The target was a helix-turn-helix transcriptional regulator from Paenibacillus, or possibly one domain of it: MRVDRLLSMLLIISGKGAVTGKELAEHFEVSLRTIYRDIEKISEAGIPIASSSGKGGGYYIMDSYNISSLFLNRMRLIRL

The starting binder was a nanobody, numbered sequentially along its chain: DVQLVESGGGLVQPGGSLRLSCAASGRTSSVKLLGWFRQAPGKEREFIGAINRSGTLMYYAVSEKGRFTISRDNSKNTLYLQMNSLRPEDTAVYYCAAILELYEPYKPEDVDYWGQGTLVTVSS

This is the structural model for those sequences.
Amino acid sequence: MRVDRLLSMLLIISGKGAVTGKELAEHFEVSLRTIYRDIEKISEAGIPIASSSGKGGGYYIMDSYNISSLFLNRMRLIRL
Amino acid sequence: DVQLVESGGGLVQPGGSLRLSCAASGRTSSVKLLGWFRQAPGKEREFIGAINRSGTLMYYAVSEKGRFTISRDNSKNTLYLQMNSLRPEDTAVYYCAAILELYEPYKPEDVDYWGQGTLVTVSS
Repeated sequence: MRVDRLLSMLLIISGKGAVTGKELAEHFEVSLRTIYRDIEKISEAGIPIASSSGKGGGYYIMDSYNISSLFLNRMRLIRL
Repeated sequence: DVQLVESGGGLVQPGGSLRLSCAASGRTSSVKLLGWFRQAPGKEREFIGAINRSGTLMYYAVSEKGRFTISRDNSKNTLYLQMNSLRPEDTAVYYCAAILELYEPYKPEDVDYWGQGTLVTVSS
């Protein structure tokens, strides 16, 4: 399964911003640690993820324009 | 061990900008997140934001909306904090933080290594 969970997680995060790690852990019935590891794997595939603390916070894909243009223009040119 | 050294602090007028740097050294390959906290007089350390090695995963405090930008240069093992539109309320000691575990980095108790801090004073 791991690929199916990662794809489903990406779809959930991309469809609505501000989904918390706890919400993801409850949805997939896995530990928070598993969620954090999954988020890292999605980000390492080059999908830019942000998370904010506080009321209404959670994980989201950094702006949809950032996904398409950032990979081509900004992130490809930034030396890390 | 990981050593963190902040620089770039100083006195700046309201509305001004300042760029802080944090040079990381030691066993930096074990660090999952690098981030910034700050501590204003009489307050607890407050999370600002953090970024992973590749720059594709970012955590931030919602209160900093758009004024502060975190970036890193892996060739120099250096973390940056760009602060714009500074206000007197931003006066604080700014700390670099290294986190070795993949947890959400919002709390100071989850930080594994701290720098010594750099003072930013925003005043007329």

Every structure and every effect on binding here was computed rather than measured, based on how a prediction model judged the interface.

Let's talk about R53A and T56V, made together in the binder. They hurt predicted binding, so the starting design remained the reference, our best so far. Position 53 had no stable contact either way. Threonine 56, in CDR2, had hydrogen-bonded to the target's S43 and paired its backbone with that of I49. Valine lay against the target's S43, G46, I47 and P48 without those bonds, and the salt bridge from binder K32 to target E40 also vanished. Those losses may explain the result, though neither mutation was tested alone.

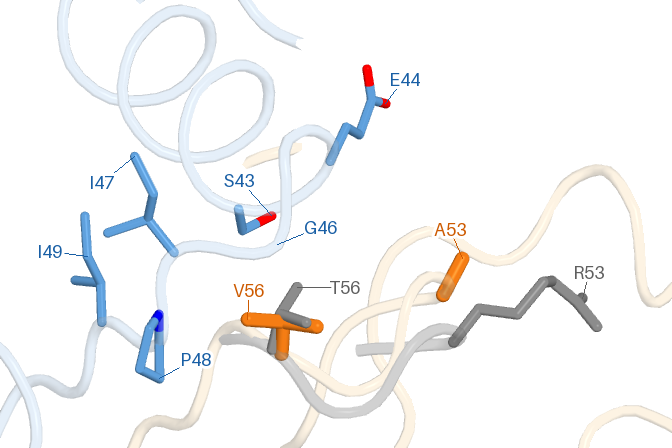
T56V and R53A near target S43 and I49, with old side chains gray, new ones orange and target residues blue. Only one of the repeated predictions is pictured each time, with dashes for its possible hydrogen bonds; the text follows the consensus of the predictions, so the two can differ.

If M58L went ahead, the prediction said, the reference would be outperformed. Leucine kept this CDR2 position's backbone hydrogen bonds to I49 and S51 on a target strand, and nestled against target A50 as well as M62. The branched side chain probably fitted that nonpolar patch better, even though binder T56 gave up its bond to the side chain of target S43. This mutant became the reference.

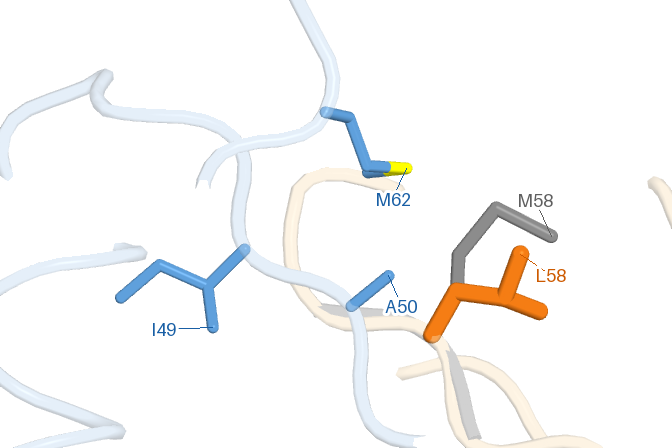
M58L beside target I49, A50 and M62.

Next came Y59F with Y106F, and the consequence was that modelled binding worsened. Each binder tyrosine lost its hydroxyl. In CDR2, F59 still rested on the target's S51 and Y59 but no longer hydrogen-bonded to the latter. In CDR3, F106 lost both the bond to target S51 and the contact with S53. Binder Y60 also stopped packing against target S51. This pair alone could not tell us which hydroxyl mattered.

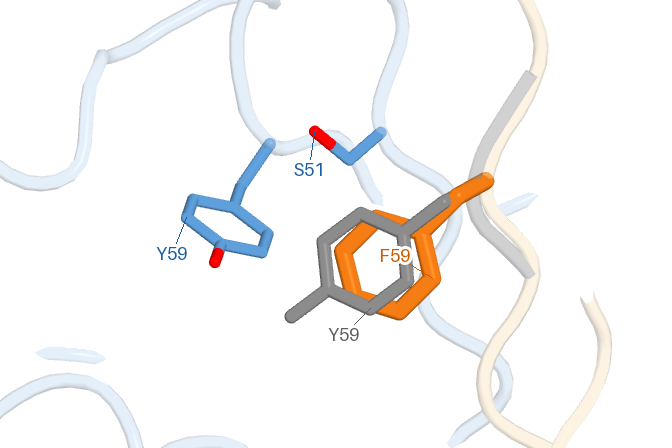
Binder Y59F beside target S51 and Y59.

Following T56S and Y59H, predicted binding was greatly reduced. Serine preserved the threonine's contacts, whereas histidine traded the tyrosine's packing and its bond to target Y59 for a hydrogen bond to target S51. Among other rearrangements, the binder's K32 lost its salt bridge and L58 came off target A50. The contacts pointed toward position 59, without clearing the serine.

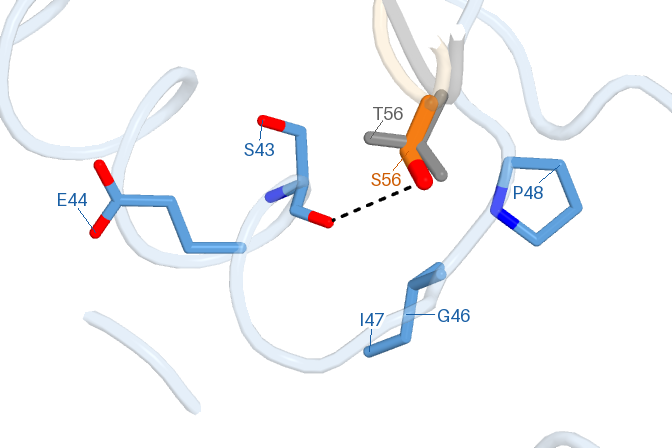
T56S beside target S43, G46 and P48.

Predicted affinity for the T56P mutant went down sharply. Proline touched the target's S43 and P48, but the threonine's hydrogen bonds to the backbones of S43 and I49 were gone. Proline has no amide hydrogen to donate and restricts the backbone, so it probably disrupted the pairing with the target strand. A new backbone bond from binder L57 to target S43 evidently did not compensate.

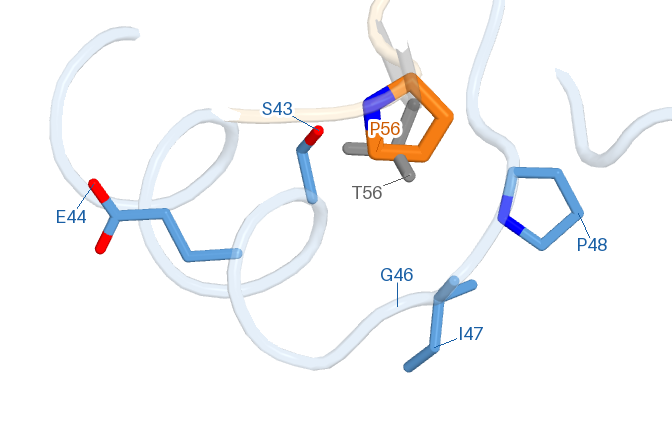
T56P near target S43 and P48.

The Y106K mutant was assessed next, and its computed binding was weaker than that of the reference. Tyrosine had hydrogen-bonded to target S51 and leaned on S53, while lysine found no lasting partner. The binder's E104 also lost its bond to target Y59, so the cost may have come from a flexible positive side chain disturbing its CDR3 neighbours.

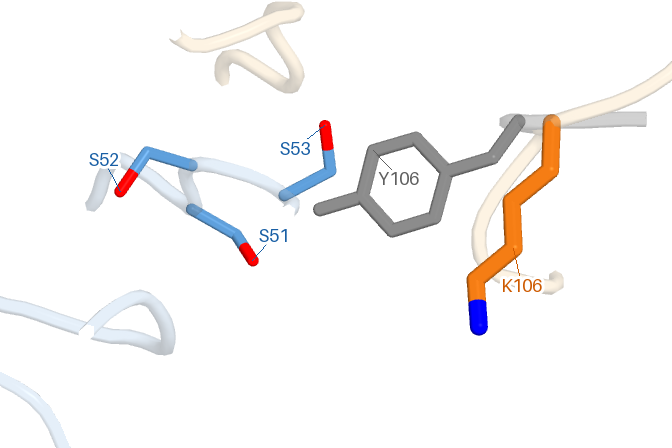
Y106K beside target S51, S52 and S53.

Let's take binder Y59F on its own. It hurt predicted binding. The ring still sat against the target's S51 and Y59, and the only contact lost was the hydrogen bond to that target tyrosine. This was good evidence that the hydroxyl itself contributed.

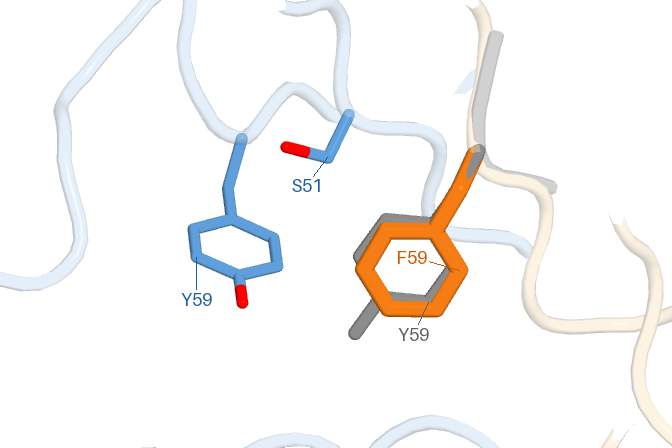
Binder Y59F near target S51 and Y59, with the old binder laid onto the new pose.

If L57Y were adopted, the reference was expected to be the better binder by far. This CDR2 leucine had tucked against I39 on the target's helix and I49 on its strand. With tyrosine, no reliable bound arrangement emerged, so there were no new contacts to read. A larger, polar-tipped ring plausibly did not fit that hydrophobic spot.

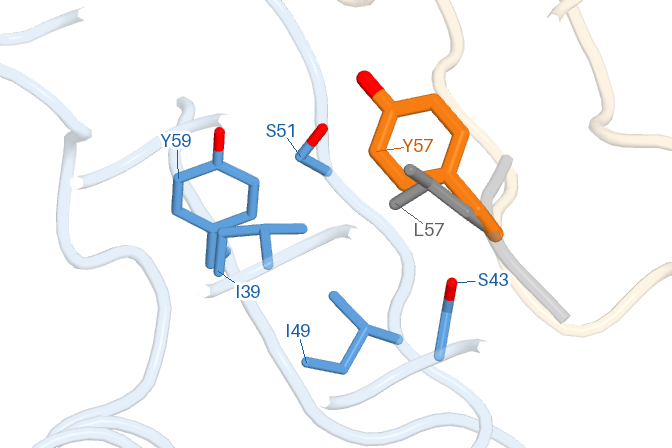
L57Y with target I39, S43 and I49.

For binder Y59N, the consequence was that computed binding worsened greatly. The nanobody could no longer be placed on the target with confidence. Asparagine can form hydrogen bonds, but it presumably lacked the reach and broad ring face that tyrosine had offered the target's S51 and Y59.

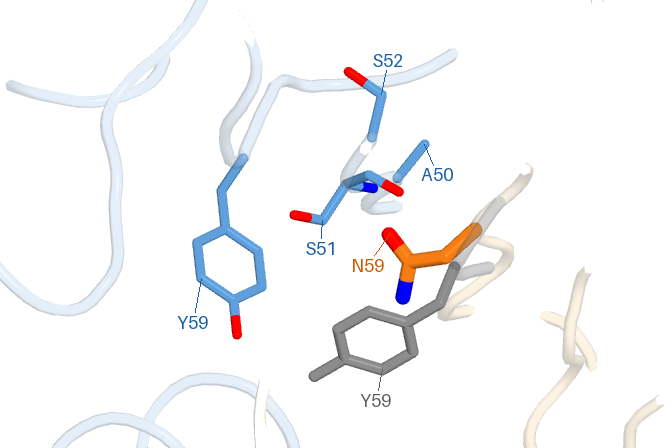
Binder Y59N laid onto the earlier design's pose, near target S51 and Y59.

Following S54Y and L58N, both in CDR2, predicted binding was reduced. Serine 54 had only grazed target S43, whereas tyrosine reached target E44. Asparagine 58 kept the backbone pairing and the contacts with target A50 and M62. The contacts therefore did not explain the decline, though placing a polar amide on a nonpolar patch was one possible cost.

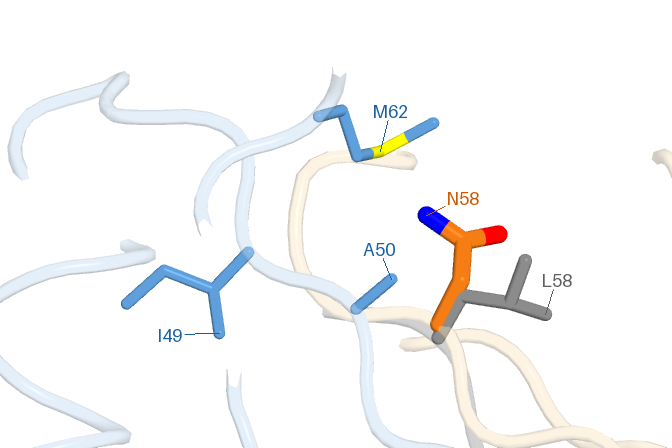
L58N beside target I49, A50 and M62.

Predicted affinity for the mutant carrying Y59H and Y103W went down steeply, and no dependable complex was modelled. Binder Y103, in CDR3, had only brushed the target's R33 and Y36, while binder Y59 had both packed and hydrogen-bonded. Given the other results at 59, histidine was the likelier cause, but the bulky tryptophan may have contributed.

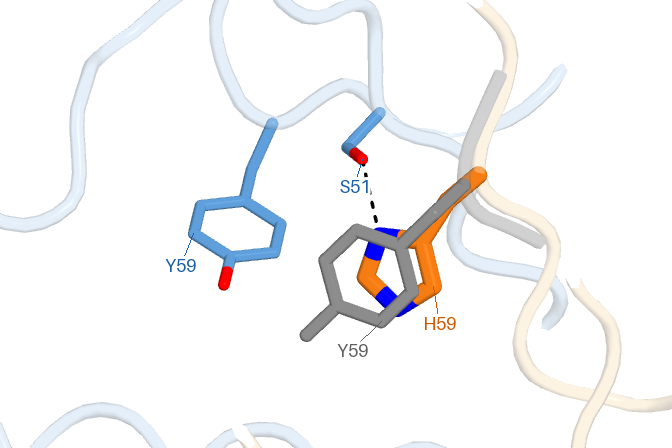
Binder Y59H with target S51 and Y59.

We then come to N52M with Y106R, whose modelled binding was far weaker than that of the reference. Asparagine 52, in CDR2, had hydrogen-bonded to target S43, and tyrosine 106 to target S51. Methionine removed a polar amide, and arginine again put a positive charge at 106. The mutant's placement was too uncertain to show contacts, and the two effects could not be separated.

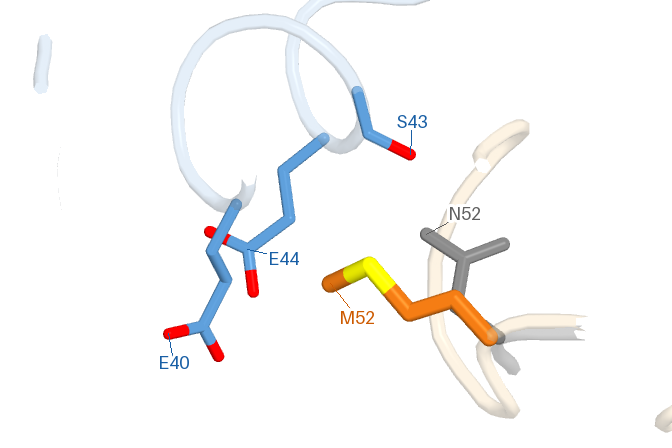
N52M with target E40, S43 and E44.

Let's turn to S54R with T56H. The pair hurt predicted binding. Arginine made no persistent contact where serine had made a marginal one. Histidine kept the backbone pairing with target I49 and lay against S43 and G46, but lost the bond to the S43 backbone. These small contact changes did not settle which mutation was responsible.

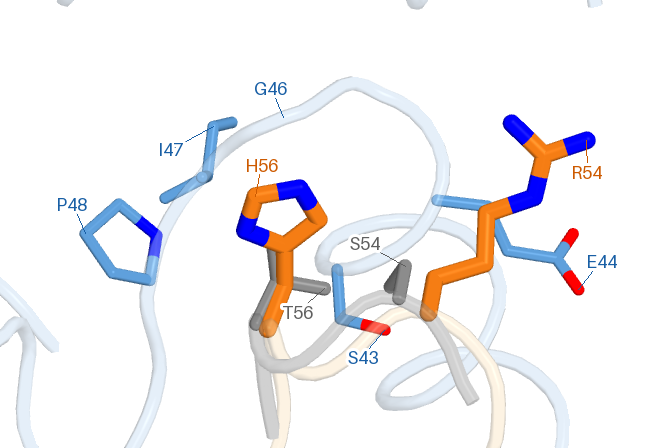
T56H and S54R near target S43, E44 and G46.

If T56N went ahead, the reference would be roughly matched in predicted binding. Asparagine reproduced the threonine's hydrogen bonds to the backbones of target S43 and I49, and added a contact with G46. Another small polar residue could apparently do the same job, and the mutation was not carried forward.

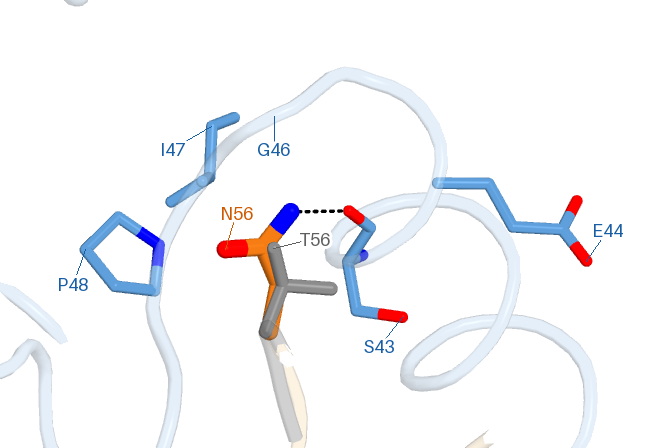
T56N beside target S43 and G46.

For K32V, in CDR1, the consequence was that modelled binding worsened. Lysine had formed a salt bridge with E40 on the target helix, which the short, uncharged valine scarcely reached. The binder shifted, and its N52 lost the bond to target S43 while its T56 and L57 gained contacts. The cost may have reflected that shift as well as the missing charge.

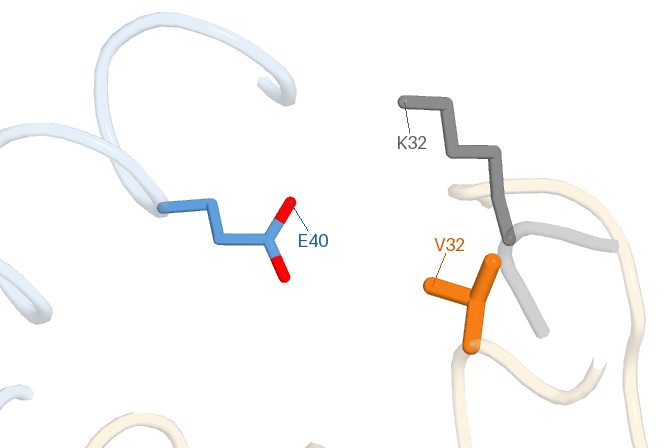
K32V beside target E40.

Following E104V, predicted binding was severely reduced. This CDR3 glutamate had lain against target Y36 and hydrogen-bonded to target Y59, and the mutant yielded no trustworthy placement. Valine is shorter and its side chain cannot accept a hydrogen bond, so it probably filled neither role.

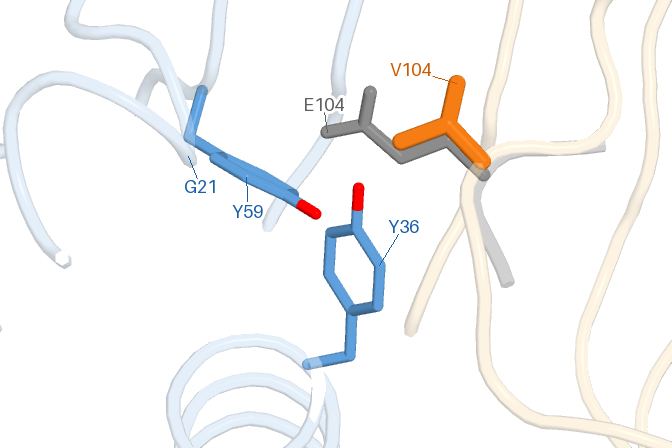
E104V with target G21, Y36 and Y59.

Predicted affinity for the mutant carrying T56F and Y103G went up, and it became the reference. Phenylalanine gave up the hydrogen bond to target S43 but spread across S43, G46, I47 and P48. Valine had touched the same residues, but phenylalanine also kept the backbone pairing with target I49. Glycine removed a ring that had hardly engaged the target. Elsewhere, binder N52 and S54 gained bonds to target E40 and S43 respectively, and binder L102 reached target R37, while binder K32 lost its salt bridge. Aromatic packing, a more flexible CDR3 or both could have supplied the gain.

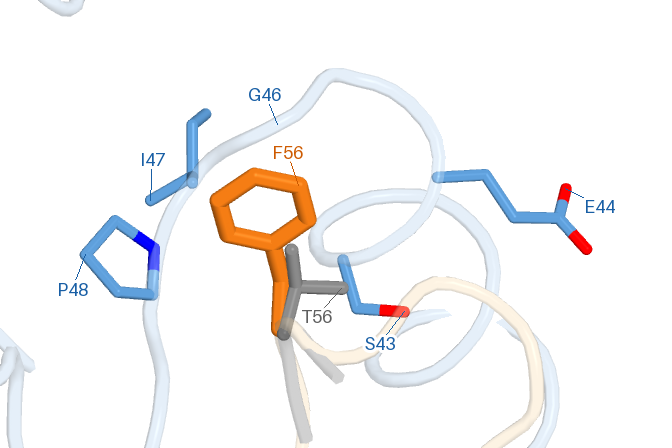
T56F beside target S43, G46, I47 and P48.

The Y106S mutant was assessed against this new reference, and its computed binding was about on par. Serine lost the tyrosine's hydrogen bond to target S51 and its contacts with S52 and S53, and binder N52 let go of target E40. The contacts did not explain this tolerance; in this background, at least, the tyrosine seemed dispensable. The reference stayed unchanged.

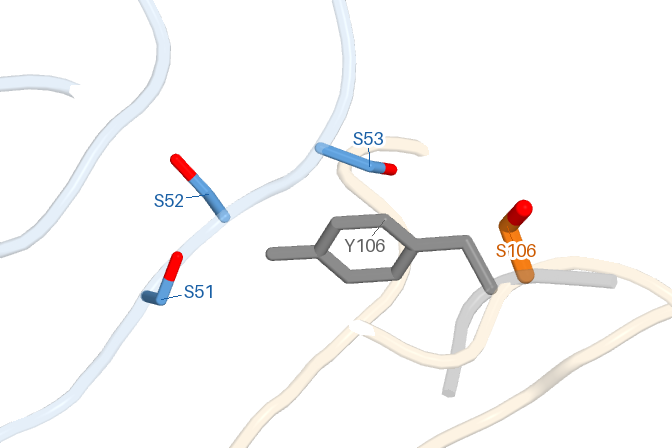
Y106S beside target S51, S52 and S53.

The best design overall carried M58L, T56F and Y103G, and was predicted to bind far better than the start, with a confidently modelled interface: DVQLVESGGGLVQPGGSLRLSCAASGRTSSVKLLGWFRQAPGKEREFIGAINRSGFLLYYAVSEKGRFTISRDNSKNTLYLQMNSLRPEDTAVYYCAAILELGEPYKPEDVDYWGQGTLVTVSS

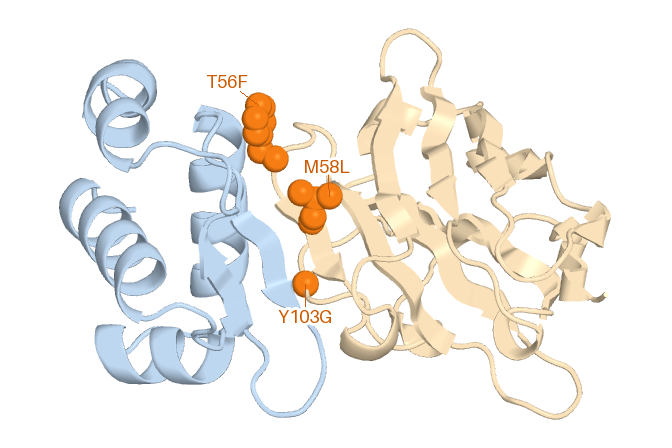
The whole final complex, with the target pale blue, the binder pale orange and side chains that differ from the start as orange spheres.

So what did this target want? The predictions favored a CDR2 whose backbone, at binder positions 56, 58 and 60, paired with the target's I49, S51 and S53. Along that stretch of the binder, they preferred leucine at 57 and 58 for the nonpolar patches, and tyrosine at 59 for both ring and hydroxyl. Position 56 accepted threonine or asparagine, and did best as phenylalanine accompanied by glycine at 103. In CDR3, they favored glutamate at 104 against the target's Y36 and Y59, with binder L102, which was never varied, resting on the target helix. Binder N52 supplied hydrogen bonds to that helix, although its contribution was never isolated.

The predictions argued against proline at binder position 56, tyrosine at 57, any tested replacement at 59, and valine at 32 or 104. Position 106 tolerated a small serine in the final background, but both mutants with a positive charge there were predicted to bind less well.